How can a small protein cover hydrophobic side chains that lie among lysines and arginines? It must shield the greasy surface from water while leaving the neighbouring charges solvated or paired. That is the problem a 67-residue minibinder faces at this site on the acyl-CoA thioester hydrolase YbgC from an unclassified Candidatus Izimaplasma.

Target sequence: MIHKKKLELRYSDSDQMGVVYHANYFSFFEQGRTEMLKAFGIDYYEIENRGFIFPVRDVNCTYLKSVRLGEEIYVVTSIVKITKVRIDFSHELVTSNNELKAKGNTSIISVRKNDFSIAKMDIYLPEVYALKDKIK

Starting binder: RIRDVEAKSLDEVLEIIADTPNLTRVIVEPRDGGEEVTLGPNEPPYELAEKLADHEDTDFRVRLEQR

The predicted pose of the binder on its target:
Amino acid sequence: MIHKKKLELRYSDSDQMGVVYHANYFSFFEQGRTEMLKAFGIDYYEIENRGFIFPVRDVNCTYLKSVRLGEEIYVVTSIVKITKVRIDFSHELVTSNNELKAKGNTSIISVRKNDFSIAKMDIYLPEVYALKDKIK
Amino acid sequence: RIRDVEAKSLDEVLEIIADTPNLTRVIVEPRDGGEEVTLGPNEPPYELAEKLADHEDTDFRVRLEQR
């Protein structure tokens, strides 16, 4: 399962030299996985209204080449693994020519919003857990 | 009540905890030599996921204390 989102880079995303701040890359990853899930019918807002959220367990990023304002940049997102309690994502930042700028991974855990107790997705979010059958 | 359970991954530890009602304490020991982690009744199990993330694919001994 792969999803590609064009990023809208803003002047506030960059330093005085037009180089995009590395800290913003995690936000780009988040935008990618949010849009990916939405494209497969999974809306975080609806899930939160049902009392569940997905805090990040861990995230990493390898910075290969700088990103500058004016470049056409995409976040490419893949679901790598879904367990009853966790979703693992892979991310890439690429140009329109598929030049790799950065790559990373995110793991998120399904929990109840009110107390952060573990919410097993096979029971409470079966539509999310069903996506595991579409991963190769 | 006190029982010990083996788990094959961090995910399985979290599943066992999610399936166990009325827990008063949980002690989780990674079999790879990592530090054990103890959760009391008012601590969210999500903290185990963060503290043991580097050990996610190892075996664990899980001690469950229930009311």
């Amino acid at each position: 399962m792969i999803h590609k989102k064009k990023l809208e880079l803003r002047y506030s995303d960059s330093d005085q030299m037009g180089v995009v701040y590395h800290a913003n890359y995690f936000s780009f990853f988040e935008q990618g996985r949010t849009e990916m899930l939405k494209a497969f019918g999974i809306d975080y807002y609806e899930i939160e209204n049902r009392g569940f959220i997905f805090p990040v367990r861990d995230v990493n990023c390898t910075y290969l080449k700088s990103v500058r304002l004016g470049e056409e940049i995409y976040v490419v997102t893949s679901i790598v693994k879904i367990t009853k309690v966790r979703i693992d994502f892979s991310h890439e930042l690429v140009t329109s020519n598929n030049e790799l700028k950065a790559k990373g991974n995110t793991s998120i855990i399904s929990v109840r919003k009110n107390d952060f107790s573990i919410a097993k997705m096979d029971i409470y979010l079966p539509e999310v857990y069903a996506l595991k059958d579409k991963i190769k | 009540r006190i029982r010990d359970v083996e788990a094959k991954s961090l995910d399985e530890v979290l599943e066992i905890i999610a399936d166990t009602p009325n827990l008063t304490r949980v002690i989780v020991e990674p079999r790879d030599g990592g530090e054990e982690v103890t959760l009391g009744p008012n601590e969210p199990p999500y903290e185990l996921a963060e503290k043991l993330a580097d050990h996610e694919d190892t075996d664990f001994r899980v001690r469950l204390e229930q009311r």

Every structure and outcome here comes from computational prediction, with nothing measured in a laboratory. Each mutant is compared with the parent, the best design up to that point.

## Positions 15, 49 and 56

Q: What happens when the binder takes E15G in helix 1, A49I in helix 2 and E56R in a loop?

A: The mutant ranks far lower and is dropped. In the parent, Glu15 lies against target Lys84, Ala49 meets target Arg57 and Ile109, and Glu56 forms a salt bridge with Arg57. The mutant cannot be placed reliably. Helix destabilization, crowding and charge repulsion are all plausible causes.

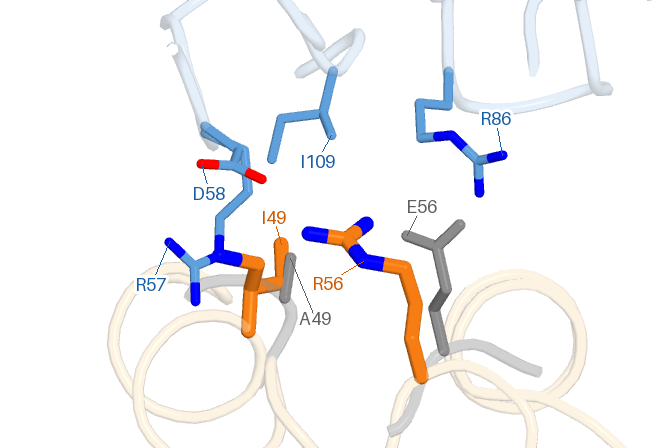
E56R and A49I, with old side chains gray and new ones orange, beside target Arg57, Asp58, Arg86 and Ile109 in blue. Only one of the repeated predictions is pictured each time, with dashes for its possible hydrogen bonds; only those that persist from model to model count as bonds in the text.

## Position 56

Q: How does E56D, a shorter acid in the loop, fare?

A: It ranks higher and becomes the parent. Both acids pair with target Arg57, so the contacts leave the gain unexplained. Aspartate may have less flexibility to lose on pairing.

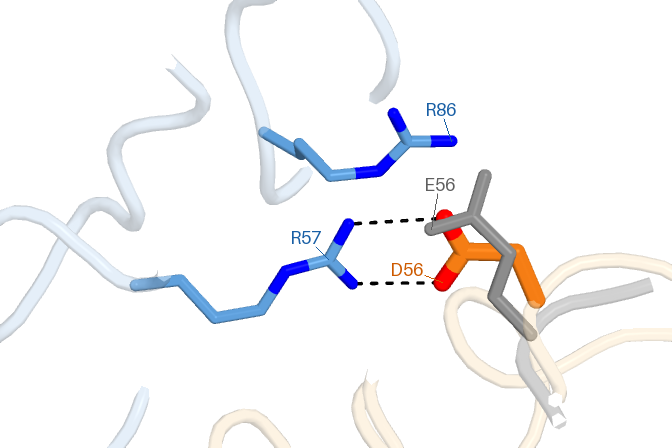
E56D beside target Arg57 and Arg86.

## Positions 11, 14 and 15

Q: What if helix 1 receives three aromatics, D11F, L14F and E15Y?

A: The predicted loss is large, and the parent stays. Binder Asp11 hydrogen-bonds to target Thr83 and pairs with Arg86, Leu14 covers target Val85 and Ile118, and Glu15 meets target Lys84. No dependable complex emerges with the rings, which remove two negative charges and may be too bulky.

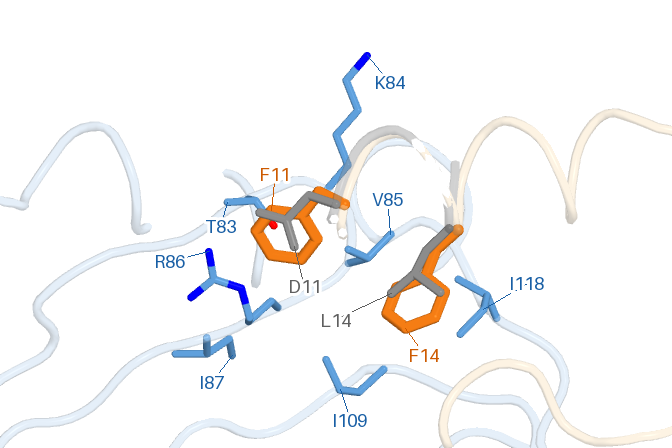
D11F and L14F, overlaid on the parent's pose, near target Thr83, Val85, Arg86 and Ile118.

## Position 50

Q: What does reversing a charge in helix 2 with E50R do?

A: It is predicted to improve binding and is carried forward. Glutamate only grazes target Val56 and Arg57, and arginine only grazes Arg57. These faint contacts do not explain why a positive charge is favored beside another.

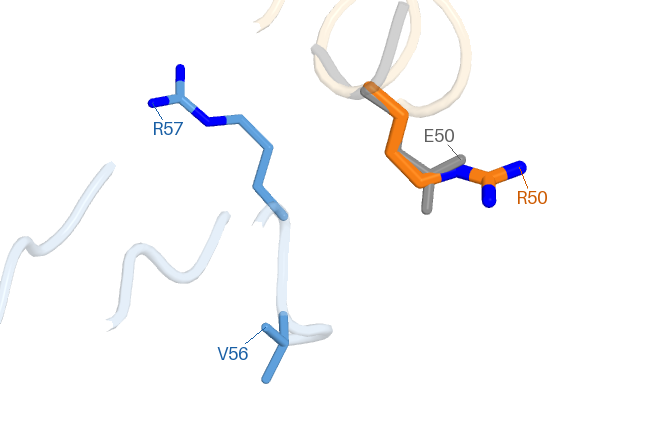
E50R near target Val56 and Arg57.

## Position 49

Q: How does A49I behave on its own?

A: It underperforms badly in silico and is discarded. Alanine's methyl group sits against target Arg57 and Ile109, whereas isoleucine leaves the binder's placement uncertain. There is probably too little room for a branched side chain.

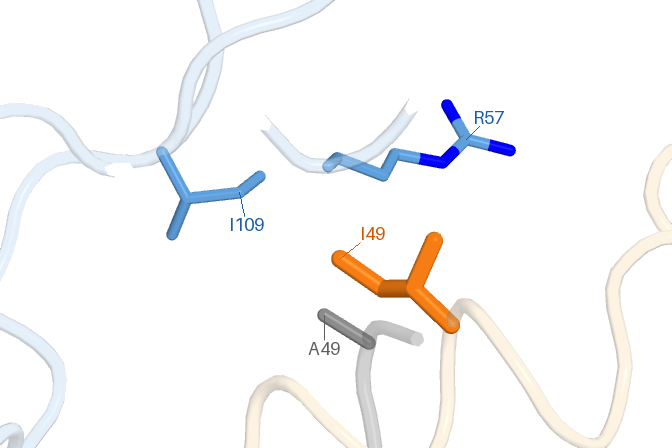
A49I beside target Arg57 and Ile109.

## Positions 31, 34 and 46

Q: What follows from R31L and G34S in a loop, together with Y46L in helix 2?

A: The result is a predicted gain, and all three changes enter the parent. Positions 31 and 34 make no consistent target contact before or after. Binder Tyr46 touches target Pro55, Ile109, Val111 and Phe116 and hydrogen-bonds to the Val56 backbone; leucine keeps only Pro55 and Ile109.

Binder Arg50 now bonds to that backbone and Ala53 reaches target Asp58, while Pro44 eases away from target Phe116 and Ala49 from target Ile109. A smaller residue at 46 may let the helix settle differently, but no single change can take the credit.

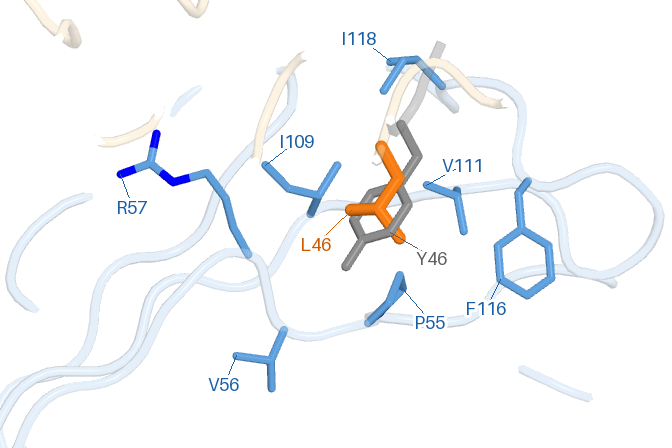
Y46L among target Pro55, Val56, Ile109, Val111 and Phe116.

## Position 14

Q: Does L14M in helix 1 make a difference?

A: The ranking is essentially unchanged, so leucine stays. Methionine covers the same target residues, Val85 and Ile118, as suits a flexible hydrophobic chain of similar size.

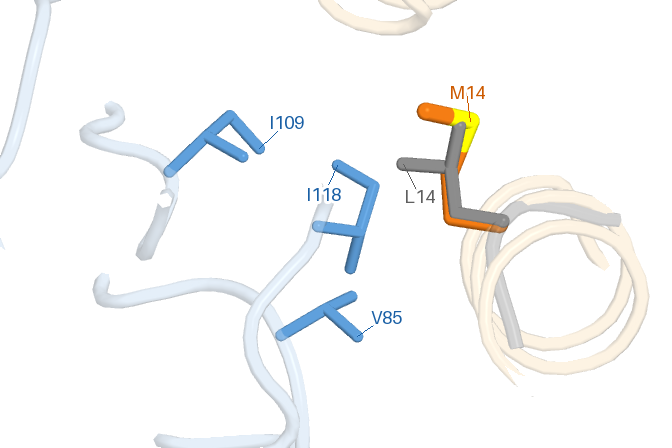
L14M near target Val85, Ile109 and Ile118.

## Positions 11, 45 and 46

Q: What about D11V, P45Q and L46M, spread over both helices?

A: Together they are expected to hurt greatly, and none is kept. In the parent, Asp11 bonds to target Thr83 and Arg86, Pro45 rests on target Ile118, and Leu46 on target Pro55 and Ile109. The mutant has no trustworthy docked position. Valine cannot replace aspartate's polar bonds, though the other changes may contribute.

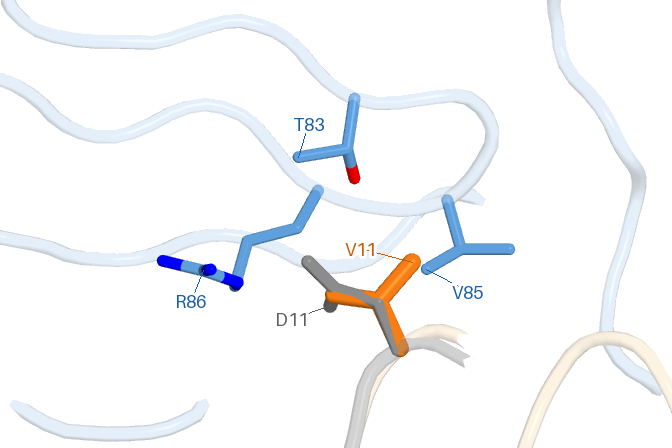
D11V, overlaid on the parent's pose, beside target Thr83, Val85 and Arg86.

## Positions 15, 46 and 56

Q: Where does a mutant carrying E15D, L46G and D56R rank?

A: It ranks far below the parent, which stands. Binder Glu15 meets target Lys84, Leu46 covers target Pro55 and Ile109, and Asp56 by now pairs with both target Arg57 and Arg86. With no reliable mutant complex, we can only infer that glycine strips away packing and arginine brings repulsion.

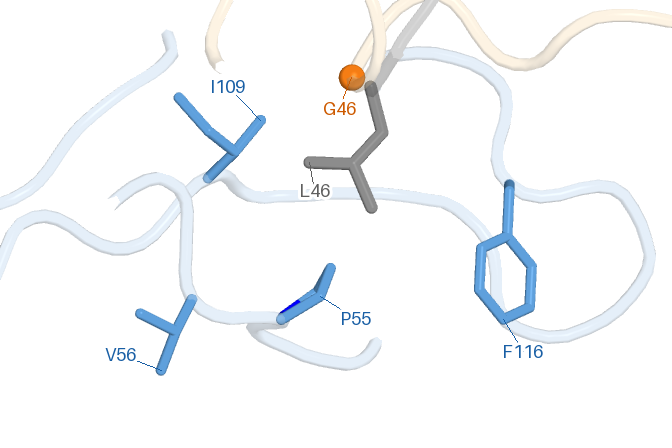
L46G, overlaid on the parent's pose, near target Pro55, Val56, Ile109 and Phe116.

## Position 49

Q: What does a long polar side chain, A49Q, do in helix 2?

A: It is predicted to impair binding severely, so alanine remains. Glutamine keeps target Arg57 and adds Ile109. Binder Ile17 gains target Ile118 and Pro44 regains target Phe116, but Ala53 loses target Asp58. The extra bulk may shift the binder: added contacts need not mean a better fit.

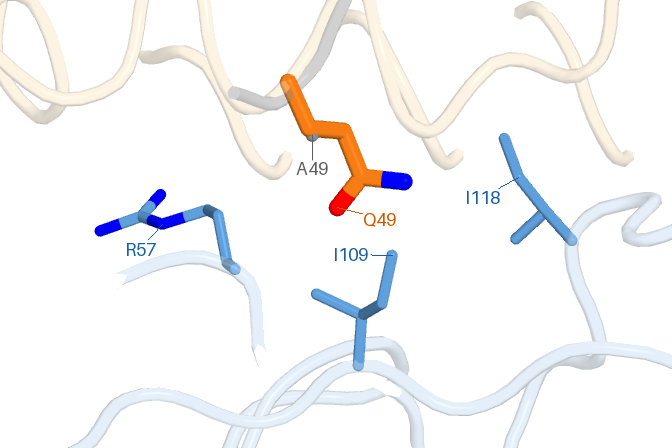
A49Q with target Arg57, Ile109 and Ile118.

## Position 14

Q: How does an amide in helix 1, L14N, compare?

A: It brings a large predicted loss and is set aside. Leucine shields target Val85 and Ile118, while the asparagine mutant finds no convincing placement. Burying an amide against hydrocarbon probably costs hydrogen bonds to water without replacing them.

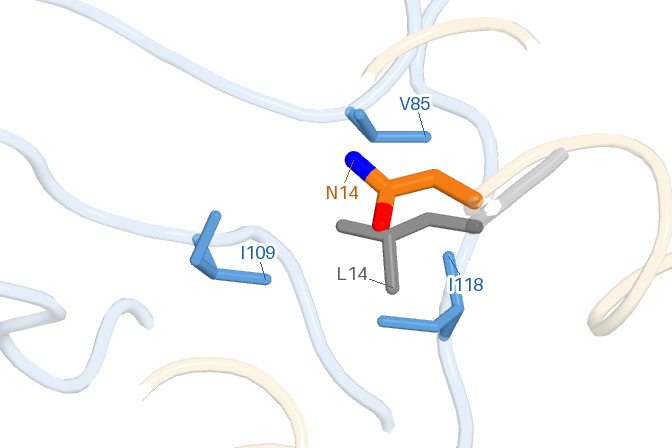
L14N, overlaid on the parent's pose, near target Val85, Ile109 and Ile118.

## Positions 46, 49 and 50

Q: What if helix 2 takes L46E, A49L and R50K at once?

A: The parent far outperforms this mutant in silico and is retained. Its Leu46 covers target Pro55 and Ile109, Ala49 and Arg50 lie against target Arg57, and Arg50 bonds to the target's Val56 backbone. The mutant's arrangement is uncertain; buried charge, crowding and altered hydrogen bonding could each matter.

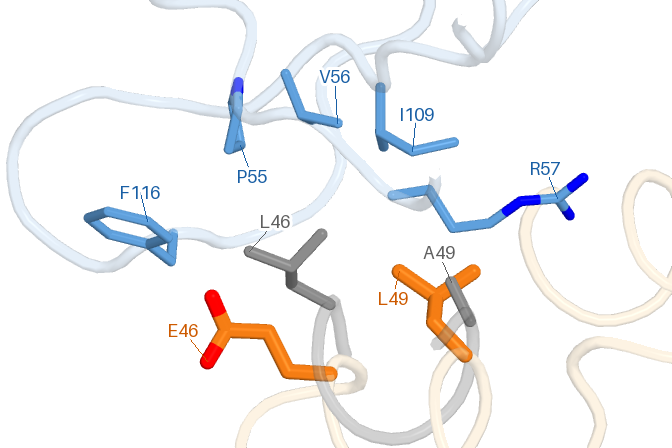
L46E and A49L near target Pro55, Val56, Arg57 and Ile109.

## Position 45

Q: What is the effect of P45M at the start of helix 2?

A: The mutant ranks lower, and proline is kept. Methionine preserves the contact with target Ile118 and adds Ser117, so lost packing is no explanation. Proline's rigid ring may help set the beginning of the helix.

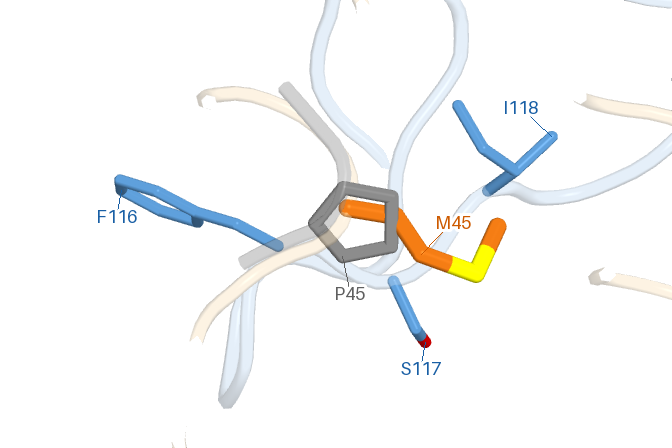
P45M beside target Phe116, Ser117 and Ile118.

## Positions 15, 46 and 53

Q: How do E15W, L46E and the loop change A53E fare together?

A: They rank far lower and are abandoned. The parent's Glu15 touches target Lys84, Leu46 target Pro55 and Ile109, and Ala53 target Arg57 and Asp58. No credible complex is predicted for the mutant. Acids facing hydrophobic surface and Asp58 are suspects, as is tryptophan's bulk.

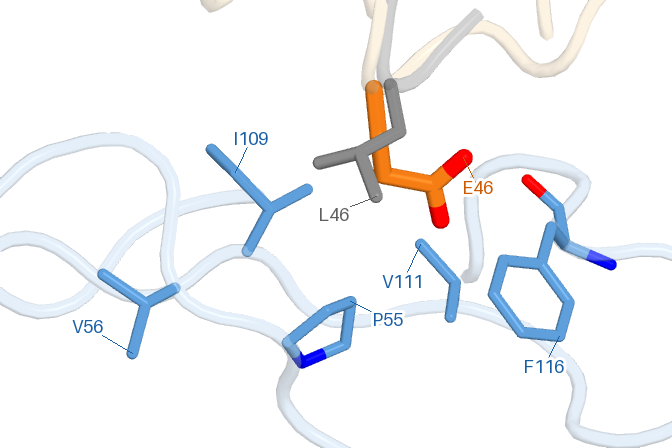
L46E, overlaid on the parent's pose, among target Pro55, Ile109, Val111 and Phe116.

## Position 44

Q: What does P44A do in the loop before helix 2?

A: It is about neutral in the ranking, and the parent stays. Either residue merely brushes target Asp115 and Phe116, suggesting that little depends on this ring.

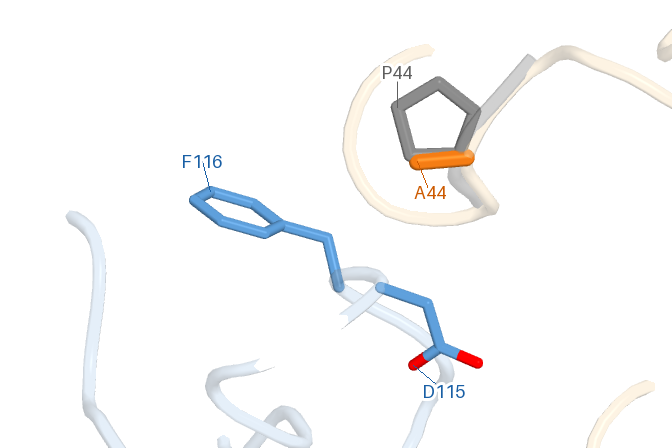
P44A near target Asp115 and Phe116.

## Position 14

Q: How does a smaller hydrophobic residue, L14V, compare?

A: Valine is expected to hurt substantially and is not adopted. Leucine reaches target Val85 and Ile118, but the mutant cannot be docked with confidence. Valine is shorter and less favorable in helices, so hydrophobicity alone seems insufficient.

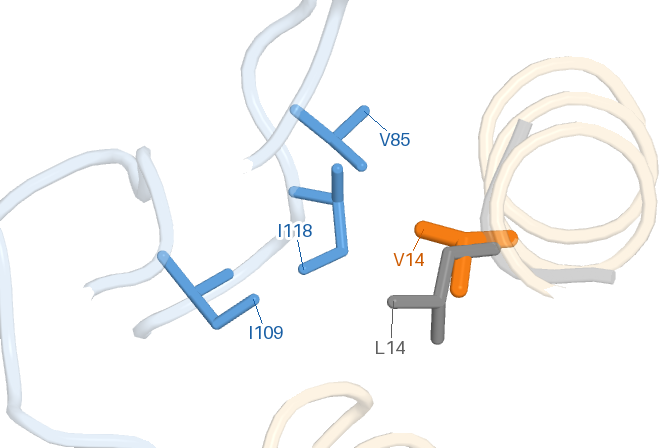
L14V near target Val85, Ile109 and Ile118.

## Position 15

Q: What happens with E15D alone, which shortens an acid in helix 1?

A: The predicted loss is large, so glutamate stays. Glutamate lies along target Lys84, whereas aspartate forms a salt bridge with target Lys120 instead. Binder Leu14 loses target Ile118 and Ala53 loses target Asp58, although Pro44 gains target Phe116. The interface appears to shift despite the conserved charge.

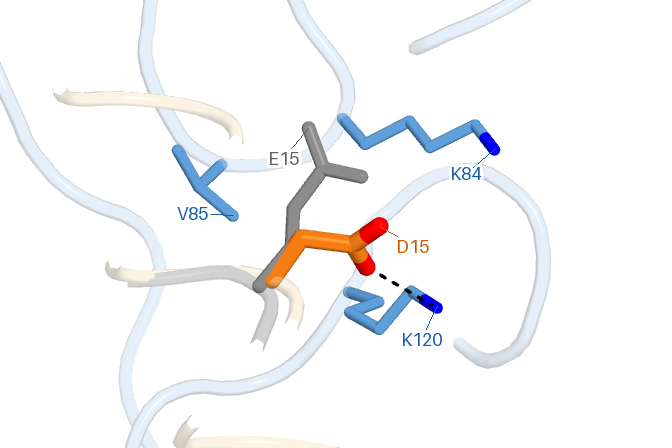
E15D with target Lys84, Val85 and Lys120.

## What the predictions favor

The best design carries R31L, G34S, Y46L, E50R and E56D. It ranks far above the start, and its interface is predicted with confidence.

Final binder: RIRDVEAKSLDEVLEIIADTPNLTRVIVEPLDGSEEVTLGPNEPPLELARKLADHDDTDFRVRLEQR

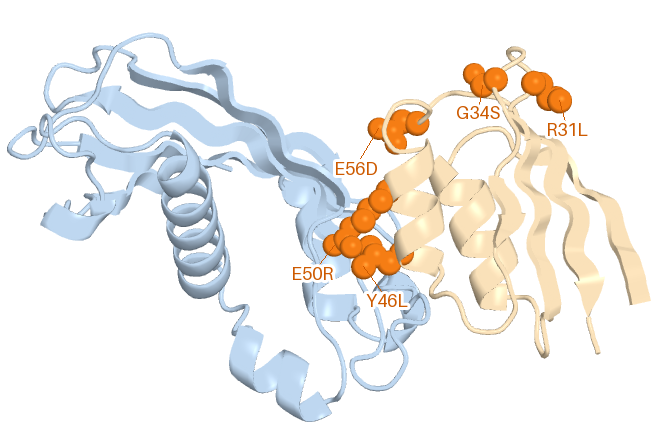
The final complex, with the target pale blue, the binder pale orange and side chains that differ from the start as orange spheres.

On binder helix 1, the predictions favor a hydrophobic side chain with the reach of leucine or methionine at 14, against target Val85 and Ile118. Acids surround it: Asp11 bonds to target Thr83 and Arg86, Glu15 lies along target Lys84, and Asp19, never varied, pairs with target Lys120.

On helix 2 and the following loop, they favor proline at 45, a small residue at 49, arginine at 50 by the target's Val56 backbone, and aspartate at 56 facing target Arg57 and Arg86. Binder Leu46 covers target Pro55 and Ile109, and Ala53 meets target Arg57 and Asp58, though neither position is tested alone.

The predictions argue against bulk at 49, a short or polar residue at 14 and a shorter acid at 15. Less certainly, since the evidence comes from combined changes, they also disfavor removing the acid at 11, placing glycine or glutamate at 46, and reversing the charge at 56.